The target was the putative toxin YpjF. The site considered here consisted mostly of loops, with a few helical residues, and mixed hydrophobic side chains with charged ones.

Target sequence: MQISSVPATVPVSSRLSPVQVWQQLLTYLLEQHYGLTLNDTPFHDDKAIEEHIDAGITLADVVNFLVEKYELVRIDRRGFSWQEQTPFITATDILRAKKNIGLLPTS

Starting minibinder, 83 residues: SKELIKEIEELFSAIFELLDKIIKVMREKGYPPWEVNMIKRAKKQVEFVKEQPADTEEEREYQKKILKRFLKFAKDTLEEVKQ

In silico complex, binder last:
Amino acid sequence: MQISSVPATVPVSSRLSPVQVWQQLLTYLLEQHYGLTLNDTPFHDDKAIEEHIDAGITLADVVNFLVEKYELVRIDRRGFSWQEQTPFITATDILRAKKNIGLLPTS
Amino acid sequence: SKELIKEIEELFSAIFELLDKIIKVMREKGYPPWEVNMIKRAKKQVEFVKEQPADTEEEREYQKKILKRFLKFAKDTLEEVKQ
């Protein structure tokens, strides 16, 4: 066997760095609610993510900044309602994202 | 009303024209690809709005409100990228 490294060693990749957690949450929020990808934002660059984490800017603040700046609309809702719907990410959206990427129990 | 429906159609047309012009100007001035992509995605979201049913007068007024925000965004953005 030619491989000096152990084949298919399961790394401790389940221990995500703060940047990786942010990336996964941001990816989920953008794709599920707005139809965007990280590559469509400045956060394709890990350094941009690090700077926002270091500045204490929350994930919700980042998404809602993009929503406000680019006038994003939610794509996970059907039709128009005579009641106005918020285009912004809510606390419930954040909790759901955390559940979906495995940061919270799913039950 | 027929006047509201026509106004909405004109808003869509104006917004798409402005977004296309923004993309053109951004590319000419060498903006980063991710900024161009955000405008392309804004265009897709306007298309999504156009595809949604707006069957009552209240729904059309809400649609108009959304489109006025897109129009303001597009006008402001075009002015910004021209500078």

All structures and outcomes below were computed, and none was tested experimentally. Each replacement was made in the binder, on the running best. At first this was the starting design, which had no reliable placement on the target.

## Variant 1: N37->H

N37->H, in helix 2, gave a predicted loss. Neither the amide nor the imidazole version docked convincingly, so no contacts could explain it.

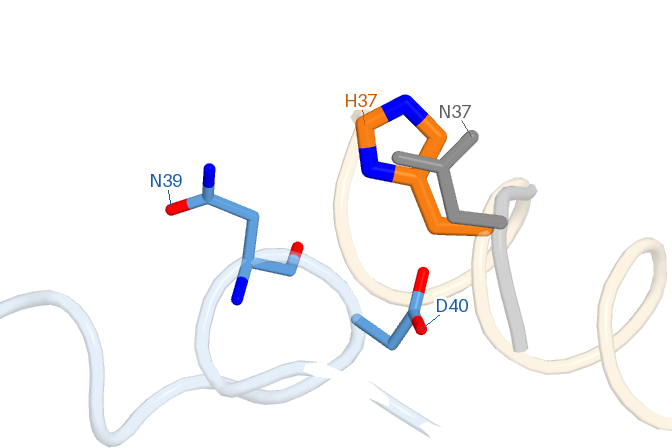
Binder N37->H, with the old side chain in gray, the new one in orange, and target N39 and D40 in blue. Only one of the repeated predictions is pictured each time, with dashes for its possible hydrogen bonds; a bond that most other predictions lack is treated as absent in the text.

## Variant 2: Q45->V and F48->V

The helix 2 pair Q45->V and F48->V was inferior by the score. An amide and an aromatic ring both became small branched groups, and the binder's position stayed uncertain.

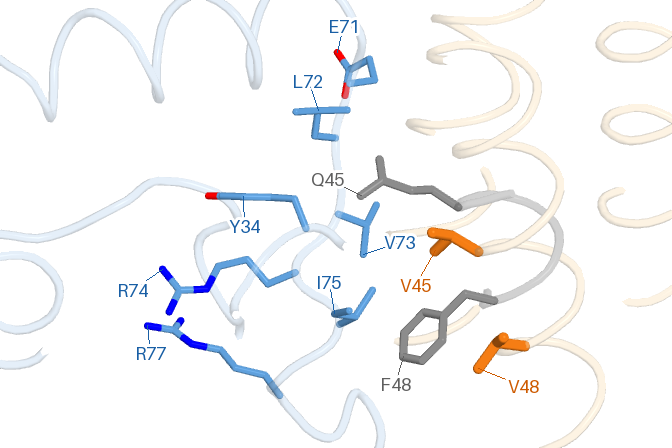
Binder Q45->V and F48->V near target Y34, L72, V73 and I75.

## Variant 3: Q45->L and F73->V

With Q45->L in helix 2 and F73->V in helix 3, the design was expected to be a weaker binder. No dependable interface emerged, and neither replacement could be blamed alone.

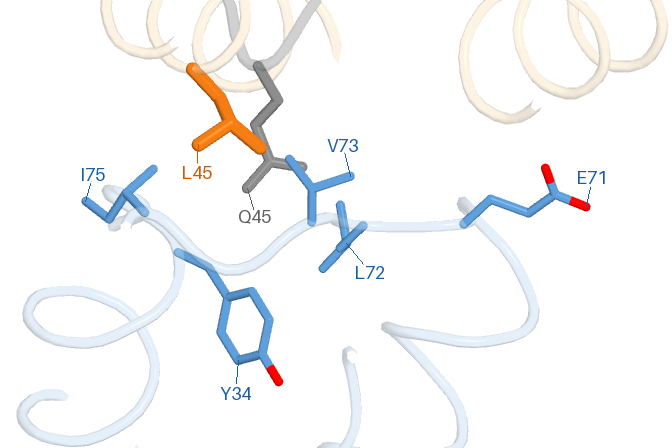
Binder Q45->L near target Y34, L72 and V73.

## Variant 4: M38->S

M38->S, in helix 2, brought a predicted loss. Exchanging a long hydrophobic side chain for a small polar one left the docking unresolved.

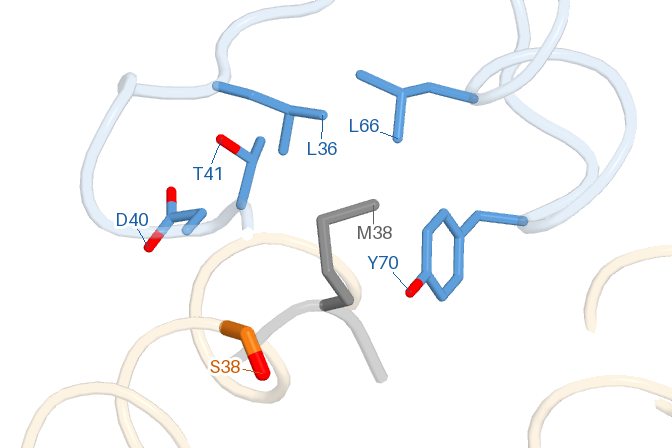
Binder M38->S near target L36, D40 and Y70.

## Variant 5: M38->I

M38->I brought a predicted gain and became the running best. The binder now had a credible placement, with I38 against target L36 and Y70. Since serine had fared worse, this patch probably favored a hydrophobic group, and branched isoleucine may have fitted more snugly than flexible methionine.

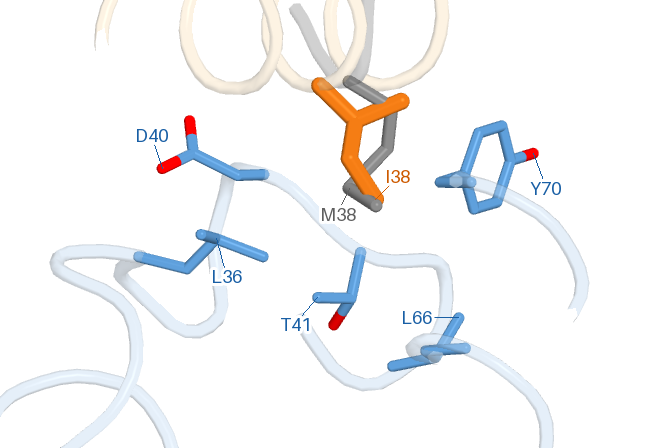
Binder M38->I near target L36, D40 and Y70.

## Variant 6: Q45->I

Q45->I was inferior by the score. Q45 had hydrogen-bonded to the backbone of target Y34 and V73 while resting against target L72 and V73. Isoleucine's side chain could not make such bonds, which may explain why the placement became uncertain.

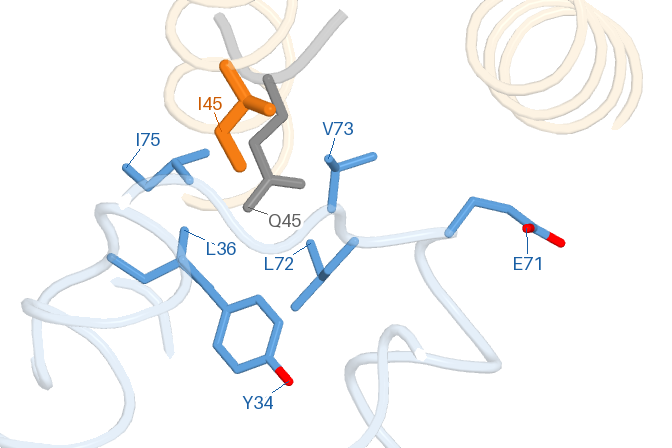
Binder Q45->I near target Y34, L72 and V73.

## Variant 7: N37->Y and F73->Y

N37->Y with F73->Y produced a large predicted loss. N37 had touched target D40, and F73 had lain against target K69, Y70 and E71. The variant no longer docked reliably, and either the extra bulk at 37 or the hydroxyl at 73 could have been responsible.

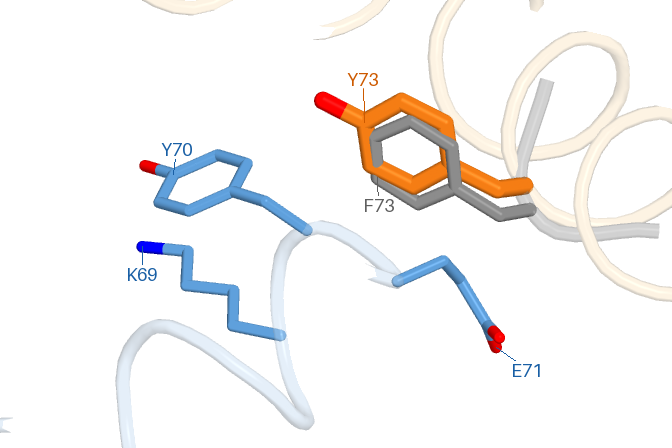
Binder F73->Y near target K69, Y70 and E71.

## Variant 8: Q45->F

The Q45->F variant was expected to be a weaker binder. Its position on the target became unclear, suggesting that a ring could no more replace glutamine's backbone hydrogen bonds than isoleucine could.

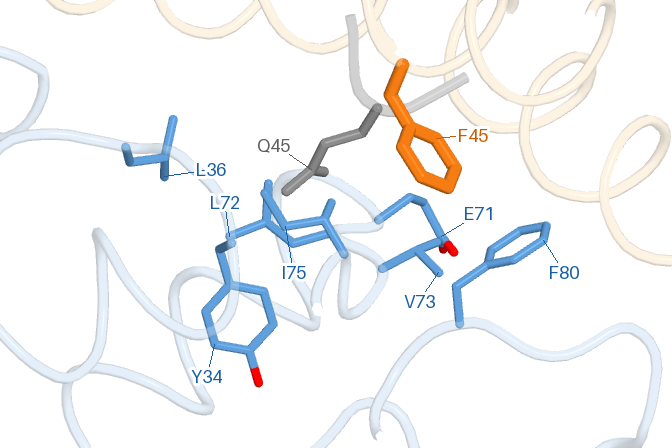
Binder Q45->F near target Y34, V73 and I75.

## Variant 9: F73->S

F73->S was far inferior by the score. Serine removed the ring that had covered target K69, Y70 and E71, and the defined placement disappeared, plausibly for lack of that broad nonpolar contact.

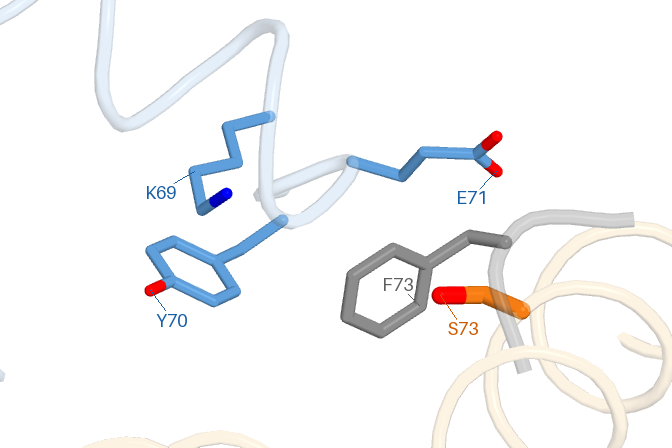
Binder F73->S near target K69, Y70 and E71.

## Variant 10: F73->E

F73->E gave a predicted loss. Glutamate could in principle pair with target K69, but no trustworthy interface formed. As with serine, a polar group seemed a poor substitute for the ring's packing.

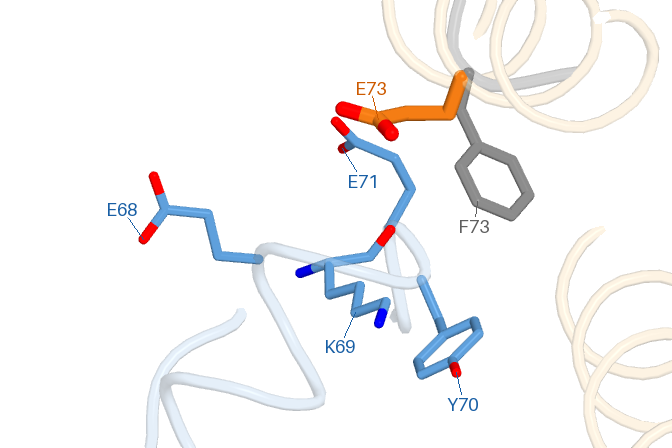
Binder F73->E, overlaid on the earlier design's pose, near target E68, K69, Y70 and E71.

## Variant 11: E59->Y

After E59->Y, in helix 3, the design was expected to be a much weaker binder. E59 had leaned on target F80. Tyrosine might have offered ring stacking, yet the docking became unreliable, perhaps because it was too bulky there.

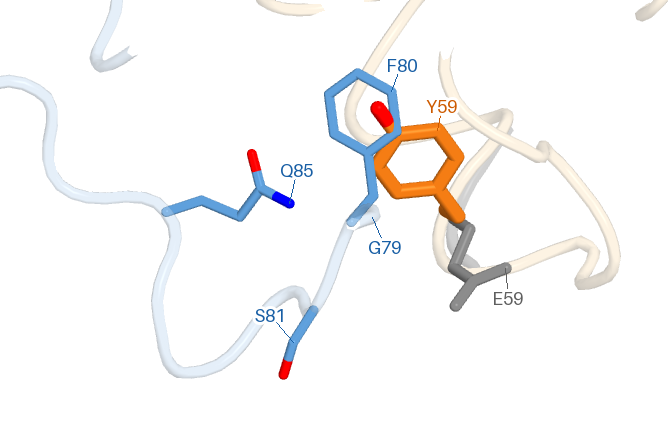
Binder E59->Y, overlaid on the earlier design's pose, near target G79, F80 and S81.

## Variant 12: R69->F

R69->F, in helix 3, caused a large predicted loss. R69 had formed a salt bridge with target E71. An uncharged ring probably suited that acidic neighbor poorly, and the binder lost its settled position.

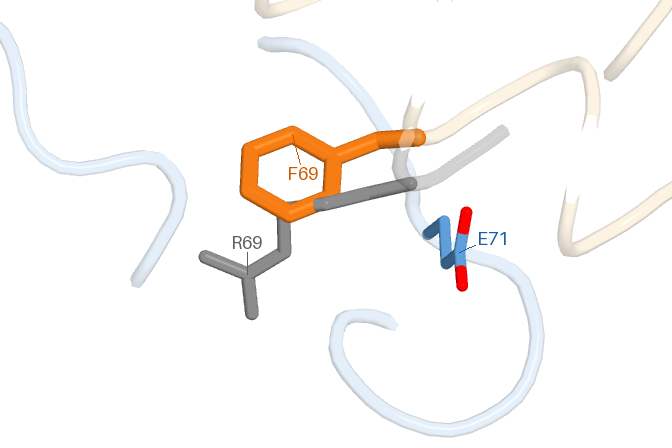
Binder R69->F near target E71.

## Variant 13: R41->K

R41->K, in helix 2, was far superior by the score and joined I38 in the running best. Like arginine, lysine lay against target L36 and D40 and formed a salt bridge with D40. The new contacts arose elsewhere: binder W34 met target Y70, and binder N37 hydrogen-bonded to the backbone of target N39. The slimmer cation may have let the helix settle better while preserving the charge pair.

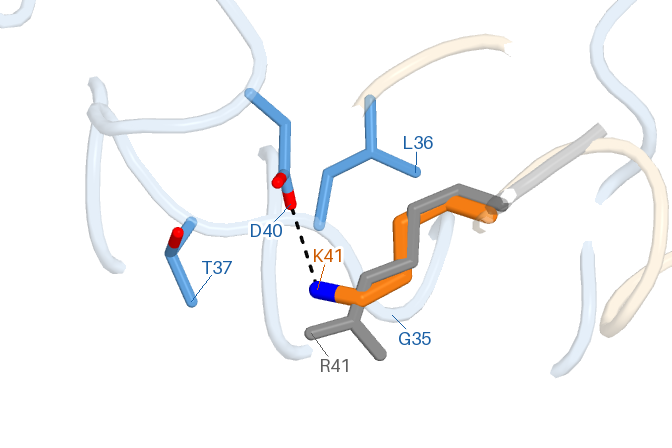
Binder R41->K near target L36 and D40.

## Variant 14: E59->I

E59->I left the prediction about level and was not kept. Isoleucine only grazed target F80, where glutamate had packed, and binder I66 lost contact with that ring. The charge at 59 thus seemed dispensable, consistent with size or shape having been tyrosine's problem.

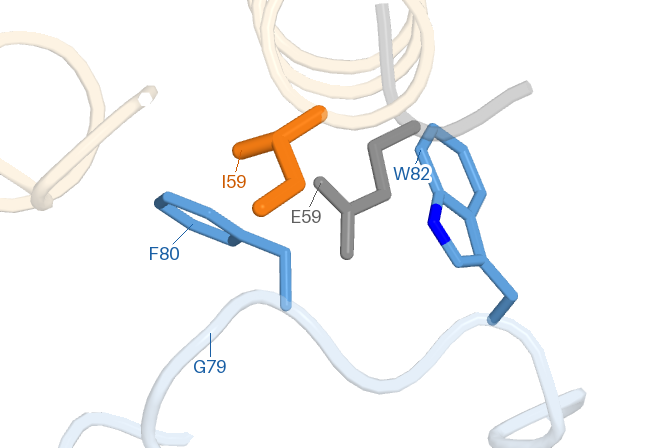
Binder E59->I near target G79, F80 and W82.

## Variant 15: Q45->F

Q45->F, now alongside binder K41, gave a large predicted loss. This time the binder stayed docked, with the ring against target I75, but glutamine's backbone hydrogen bonds were gone. Binder F48 lost target I75, and binder N37 lost target N39 and D40. New hydrogen bonds, from binder E35 to target Y70 and from binder K41 to the backbone of target G35, apparently did not compensate.

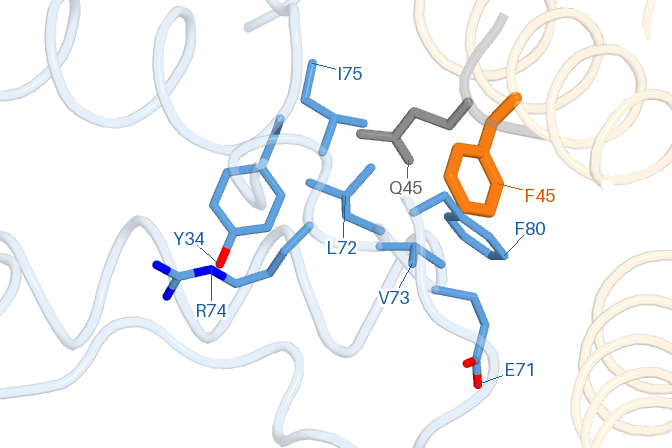
Binder Q45->F near target Y34, V73 and I75.

## Variant 16: Q63->K

Q63->K, in helix 3, was about equal by the score and was not carried forward. Glutamine had touched target F80, whereas lysine found no lasting partner, so that contact seemed to contribute little.

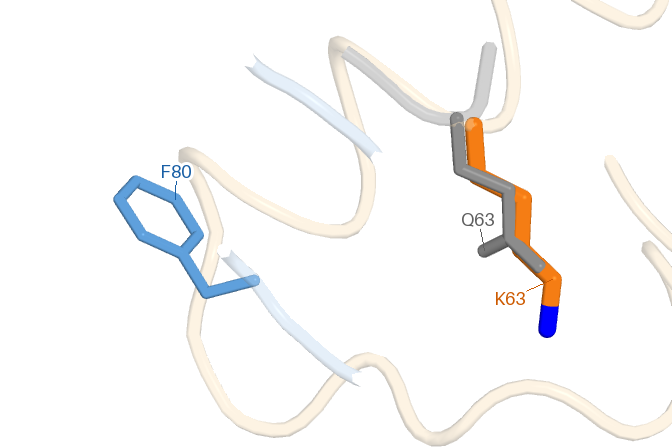
Binder Q63->K near target F80.

## Variant 17: A42->L and R69->K

With A42->L in helix 2 and R69->K in helix 3, the design was expected to be a stronger binder and became the running best. A42 had made no consistent target contact, while L42 brushed target Y70 and L72. Binder K69 rested against target E71 without arginine's salt bridge, and binder W34 lost target Y70. These contacts did not clearly explain the gain, and neither replacement was tested alone.

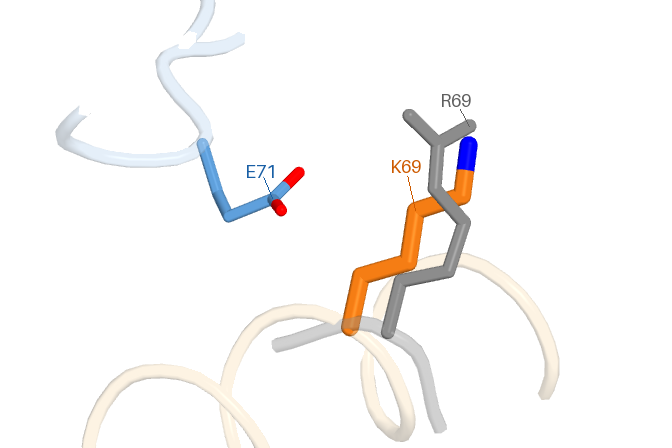
Binder R69->K near target E71.

## Variant 18: Q63->K

Q63->K, repeated on the new running best, gave essentially no predicted change and was not kept. Binder positions 63 and 54 both lost contact with target F80, while binder K65 gained a salt bridge with target E84, possibly an even trade.

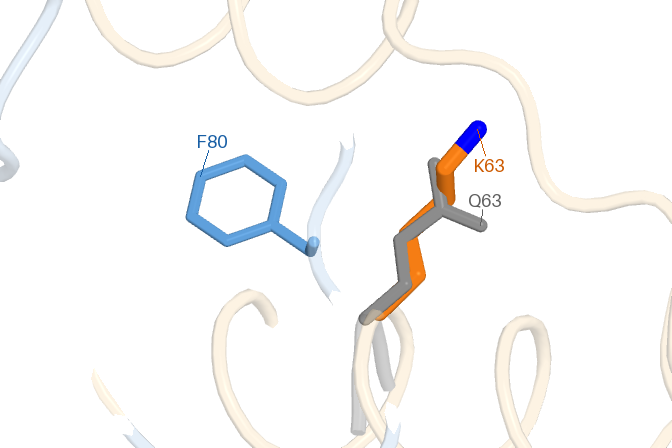
Binder Q63->K near target F80.

## What the target favored

The overall best was variant 17, carrying M38->I, R41->K, A42->L and R69->K. It was far superior to the start by the score, and its interface was predicted with confidence.

Final sequence: SKELIKEIEELFSAIFELLDKIIKVMREKGYPPWEVNIIKKLKKQVEFVKEQPADTEEEREYQKKILKKFLKFAKDTLEEVKQ

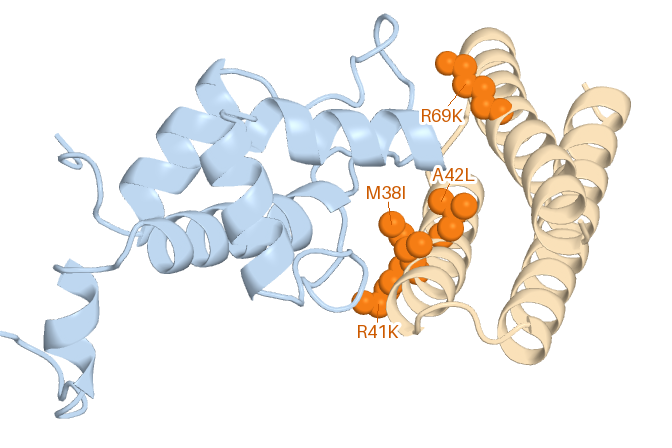
The final complex, with the target in pale blue, the binder in pale orange and side chains that differ from the start as orange spheres.

On binder helix 2, the predictions favored a branched hydrophobic residue at 38, against target Y70, and lysine over arginine at 41, paired with target D40. They also favored glutamine at 45, whose amide reached the target's backbone. Nearby, binder W34 covered target D40, T41, P42 and H44, and binder N37 bonded to the backbone of target N39.

On helix 3, they favored phenylalanine at 73, across target K69, Y70 and E71. A positive residue at binder position 69 seemed to suit target E71, although a salt bridge was not required when lysine came with leucine at 42. Several binder residues surrounded target F80, and among them 59 tolerated isoleucine and 63 tolerated lysine, without gain.

The predictions argued against hydrophobic replacements at 45, serine at 38, serine or glutamate at 73, tyrosine at 59 and phenylalanine at 69. Overall, they favored modest changes of shape that preserved each position's chemical character.